Mutating a nanobody against an SCP2 domain-containing protein

The target was an SCP2 domain-containing protein from Pentapetalae.

Target sequence: MAENSTTQLKSDAIFDQMKLHLSTDDSKELIKKIGLVYQINIVPKKIRFSEKVYVVDLKKGKTKEGSYEDGKPDATFLFTDADFVKIATEKMNP

Starting nanobody, numbered sequentially: EVQLVESGGGVVQPGRSLRLSCAASGFTLSTYVMHWVRQAPGKGLEWIGNIFKGGITQYNPSLKSLVTISRDDSTNTLYLQMNSLRAEDTAIYYCARNNPLLPFAGHRGAYDSWGKGTLVTVSS

Every structure here, and every gain, loss or tie, was computed rather than measured.

The first candidate, F52Y in CDR2, underperformed the starting template in silico. Phenylalanine had rested against the target's helical A13 and I14. Tyrosine kept both contacts and also reached T89, so the contacts alone did not explain the drop.

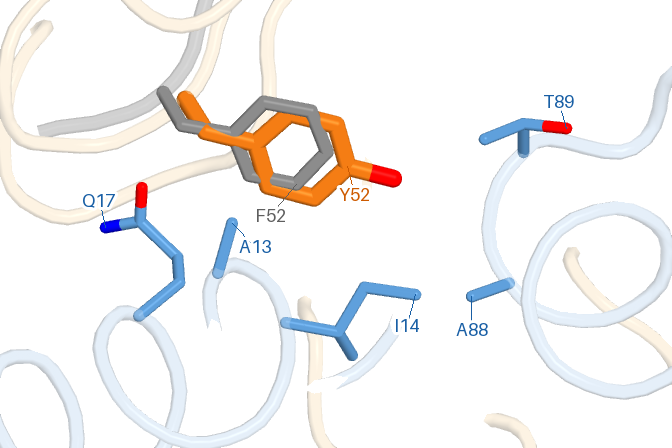
F52Y near target A13, I14 and T89, with the old side chain gray, the new one orange and target residues blue. In every panel, a dashed line is a polar contact in that particular model; some don't hold up in repeat predictions, and the text doesn't count them.

With N99L and P103Y in CDR3, the nanobody was far less likely to bind, by the model. Its N99 had grazed target H21 and L30, and its P103 had leaned on target A88. The candidate could not be placed reliably on the target, and neither mutation could be singled out.

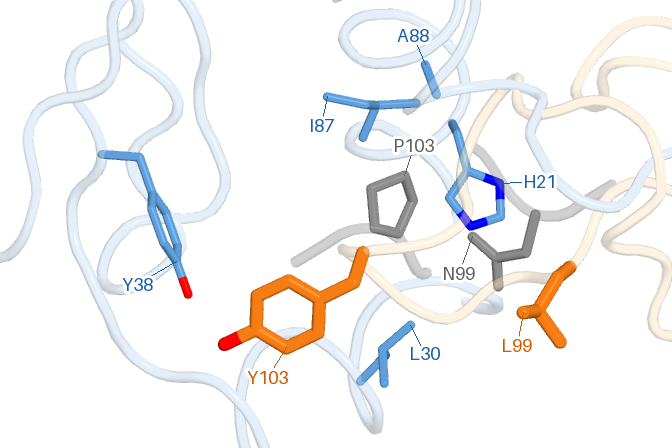
N99L and P103Y laid onto the earlier pose, near target H21, L30, Y38, I87 and A88.

Another CDR3 pair, P103F and G109Y, outperformed the template in silico and was carried forward. Position 103 traded target A88 for a hydrophobic cluster of F77, F79 and I87. Position 109, which had only brushed target E90, now met N93, and the binder's framework V37 picked up target M92. Both rings plausibly buried more surface, though this candidate could not divide the credit.

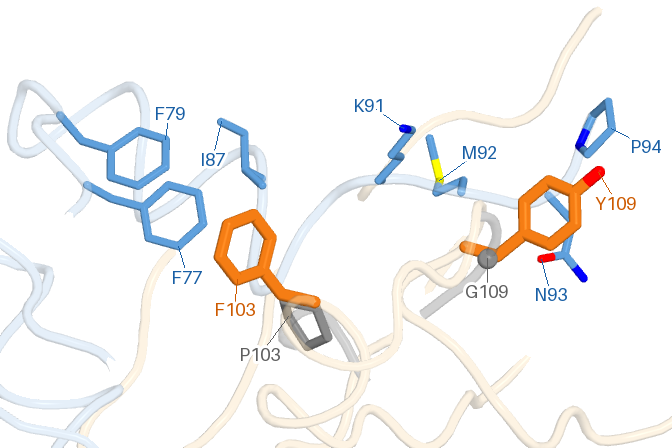
P103F and G109Y with target F77, F79, I87 and K91 through P94.

V33T in CDR1 with F104Y in CDR3 underperformed by a wide margin in silico. The binder's F104 had sat among target M18, Y38, I40, V56 and L58, its backbone hydrogen-bonded to Y38. Tyrosine lay against target F77 instead, while binder F103 took over M18 and Y38, suggesting that this greasy pocket tolerated a hydroxyl poorly. Threonine 33 loosened its contact with target Q17, and framework V37 and W47 came off target M92.

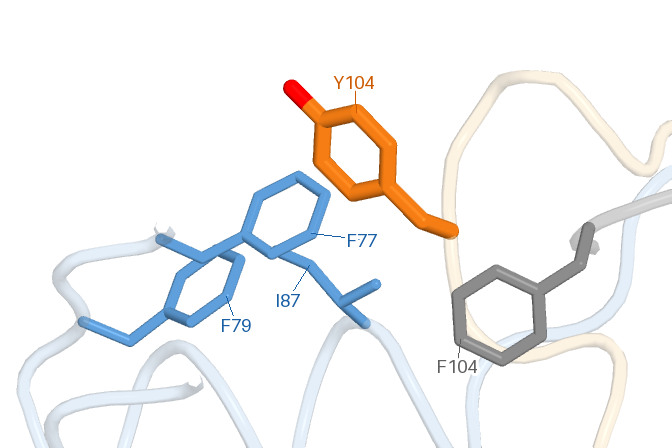
F104Y near target F77, F79 and I87, with the old binder laid onto the new pose.

By the model, N98T in CDR3 made binding less likely. Asparagine had hardly reached target A88, whereas threonine hydrogen-bonded to the M92 backbone. The pose shifted, bringing binder H35, W47 and N50 onto target N93 but costing the contacts of binder T31 and V33 with target Q17, apparently a poor exchange.

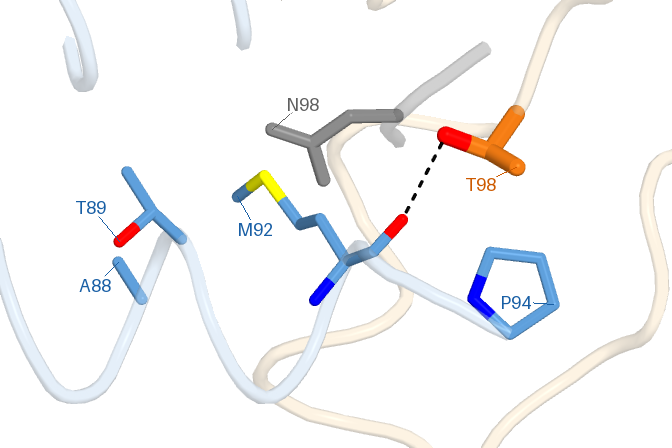
N98T beside target A88, T89, M92 and P94.

S30N in CDR1 performed about level with the template in silico and was not kept. Both residues hydrogen-bonded to target Q17 through their backbone, which probably explained the tolerance. Binder V37 lost target M92 at no evident cost.

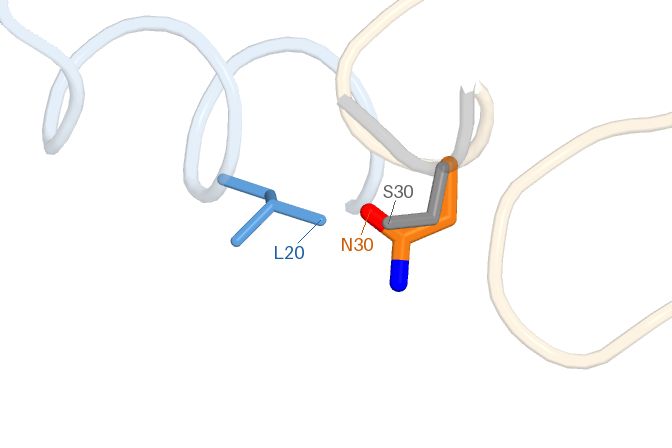
S30N beside target L20.

V33T alone left the nanobody about as likely to bind, by the model, and the template stood. Valine had packed against target Q17, while the similarly sized but more polar threonine only skimmed it. This pointed to F104Y as the main liability in the earlier pair.

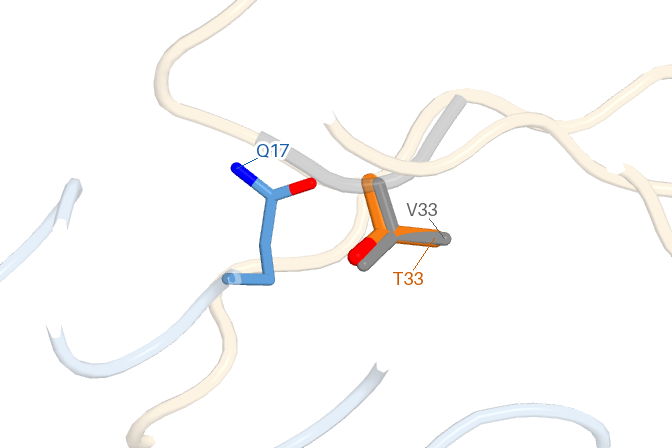
V33T next to target Q17.

The candidate carrying Y32R in CDR1 underperformed heavily in silico. Tyrosine had lain against target H21 and hydrogen-bonded to D26. Arginine contacted Q17 and bonded to H21, but did not pair with the acidic D26. The binder's S30 and T31 lost their backbone bonds to the target helix, and a new one from its V33 seemingly could not compensate.

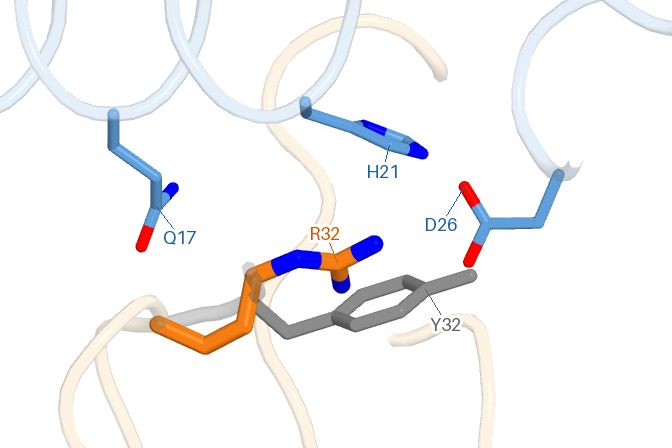
Y32R with target Q17, H21 and D26.

Y111L in CDR3 was less likely to bind than the template, by the model. Both side chains lay against target M92, so the contacts offered no clear cause. A broad ring may simply have covered the methionine better.

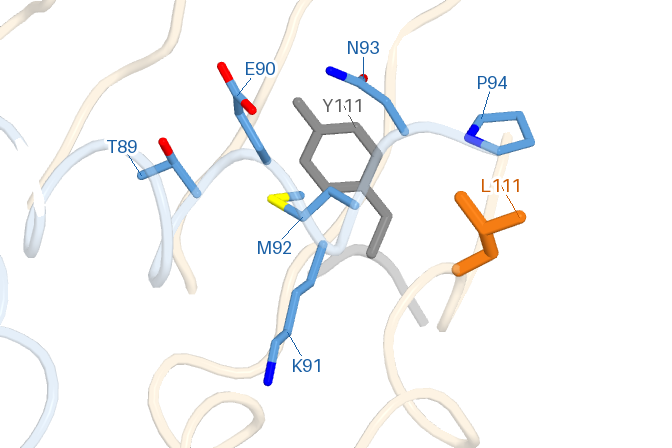
Y111L along target T89 through P94.

Back in CDR1, Y32L underperformed in silico. Leucine touched target Q17 and H21 but had no hydroxyl to offer D26. Despite new contacts elsewhere, binder S30 and T31 lost the same backbone bonds as with arginine, suggesting that tyrosine helped hold the loop in register on the helix.

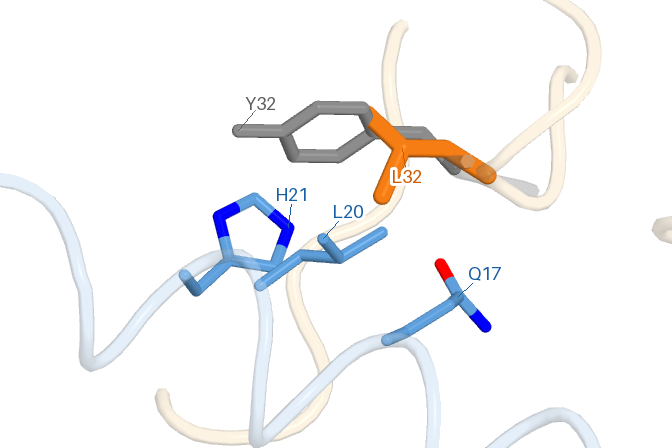
Y32L near target Q17, L20 and H21, with the old binder laid onto the new pose.

The model rated R108W, in CDR3, less likely to bind. Arginine had scarcely met target K91, and tryptophan settled against I87. However, binder W47 moved from target M92 to K91, binder V37 also left M92, and binder K53 stopped packing against target Q17. The bulky ring may have gained its contact by unsettling others.

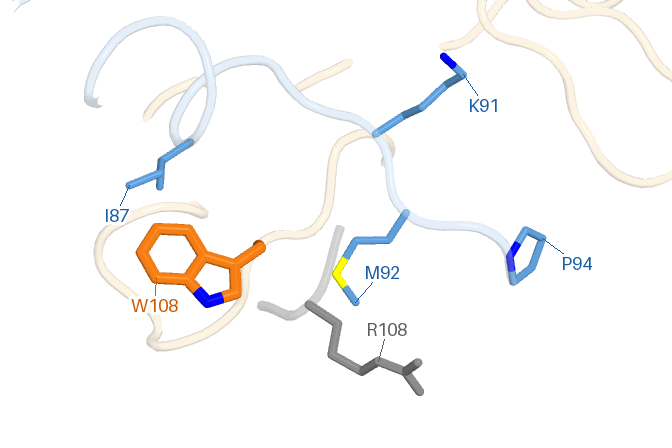
R108W among target I87, K91, M92 and P94.

V33I in CDR1 outperformed the template in silico and replaced it. Isoleucine packed against target Q17 as valine had, with no new partner, so its extra carbon perhaps just made a snugger fit. Binder N99 lost its contact with target H21, as it also had in the neutral V33T candidate.

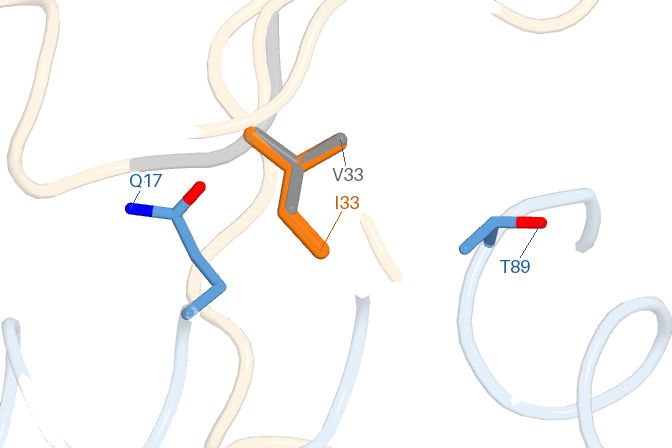
V33I with target Q17 and T89.

Combining S30D in CDR1 with N50Y in CDR2 made binding less likely, by the model. Aspartate preserved the backbone bond to target Q17, and tyrosine firmed up a marginal contact with T89. Yet binder Y111 lost its hydrogen bond to the T89 backbone, and framework L45 lost target P94. Crowding around T89 was one possible cause, though the new charge could not be excluded.

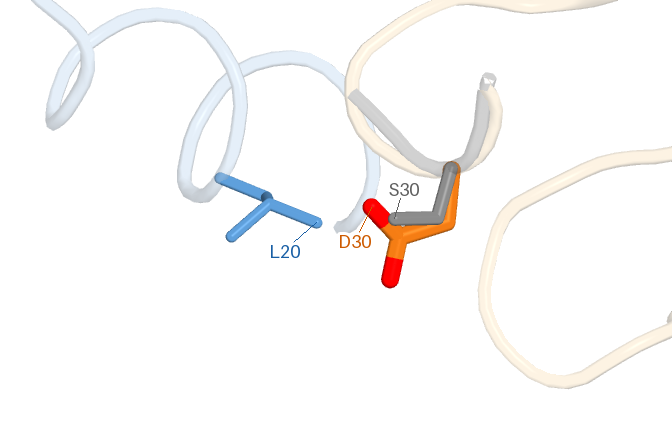
S30D beside target L20.

N50T in CDR2 with R108E in CDR3 underperformed sharply in silico. The original residues had only grazed target T89 and K91, respectively, and neither replacement held a lasting contact. Some packing appeared elsewhere, but framework V37, L45 and W47 all left target M92. That collective loss may have mattered most, whichever mutation caused it.

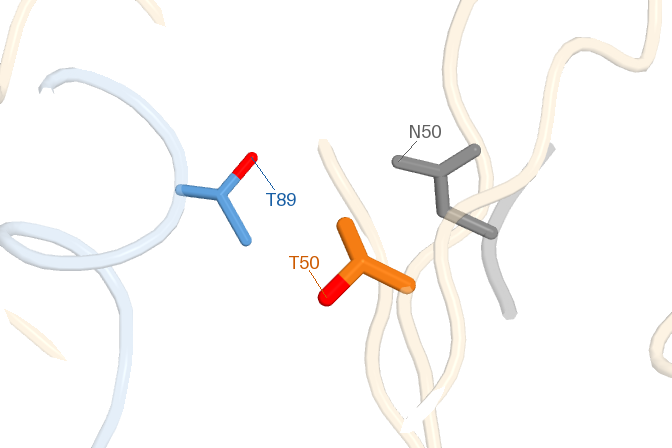
N50T near target T89.

The candidate with K53Q in CDR2 and P100L in CDR3 was more likely to bind, by the model, and became the template. Glutamine kept lysine's contacts with target Q17 and L20 and hydrogen-bonded to the D16 backbone. Leucine retained target Q17 and M18, gave up H21 and reached I14 and A88, bridging two helical segments with a nonpolar side chain. Binder L101 and F104 gained target L58 and I34, respectively, while binder T31 lost its bond to H21. Either mutation, or both, could have supplied the benefit.

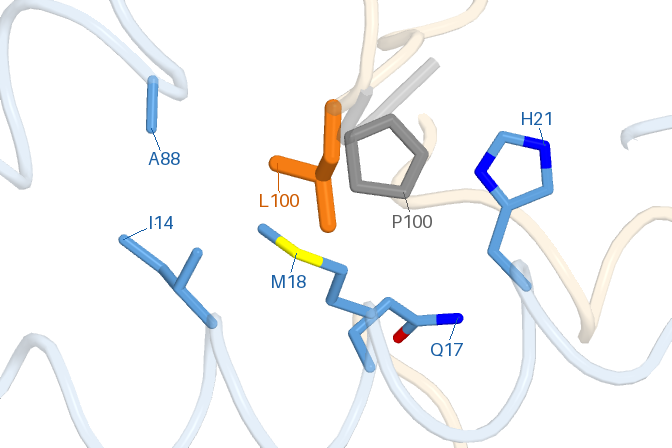
P100L among target I14, Q17, M18, H21 and A88.

The CDR3 reversion Y109G underperformed in silico. Tyrosine had by then spread across target K91, M92, N93 and P94, whereas glycine made only glancing contacts. The backbone bond from binder A110 slipped from target K91 to E90, and binder Y111 slid from target M92 to K91. This isolated a contribution from Y109, at least in this template.

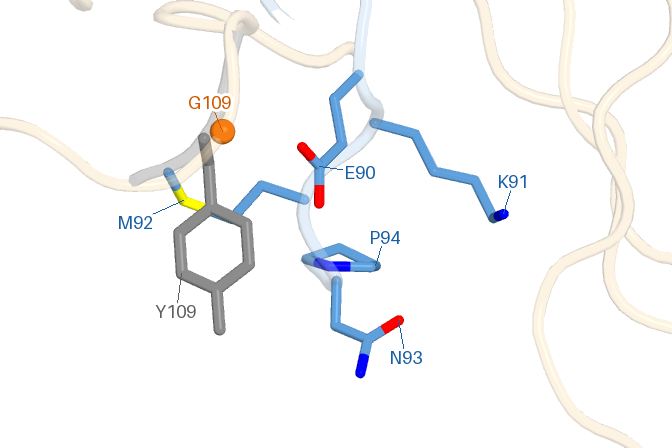
Y109G along target E90 through P94.

The best design overall carried V33I, K53Q, P100L, P103F and G109Y. It far outperformed the starting nanobody in silico, with a confidently predicted interface.

Final sequence: EVQLVESGGGVVQPGRSLRLSCAASGFTLSTYIMHWVRQAPGKGLEWIGNIFQGGITQYNPSLKSLVTISRDDSTNTLYLQMNSLRAEDTAIYYCARNNLLLFFAGHRYAYDSWGKGTLVTVSS

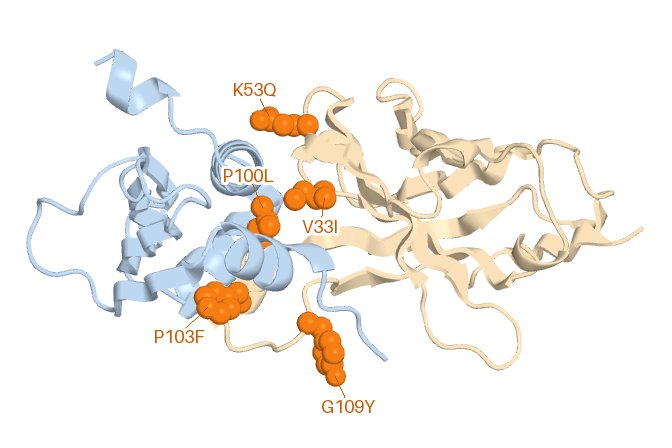
The whole final complex, with the target pale blue, the binder pale orange and side chains that differ from the start as orange spheres.

For this target, the predictions favored a hydrophobic CDR3. Its core was F104, in the pocket lined by target M18, I34, Y38, I40, V56 and L58, accompanied by leucines at 100 and 101 and by F103 against target F77, F79 and I87, although L100 and F103 were only introduced in pairs. Along the target helix bearing Q17 and H21, they favored backbone hydrogen bonds from binder positions 30, 31 and 53, with tyrosine at 32, isoleucine at 33 and phenylalanine at 52. The target's K91 to P94 stretch was best covered by binder tyrosines 109 and 111, with nonpolar framework residues gathered around M92.

The predictions argued against adding a hydroxyl at binder position 52 or, probably, 104, against replacing those three tyrosines, and against threonine at 98 or tryptophan at 108. A new local contact often failed to pay when it came with a loosened hold on target Q17 or M92.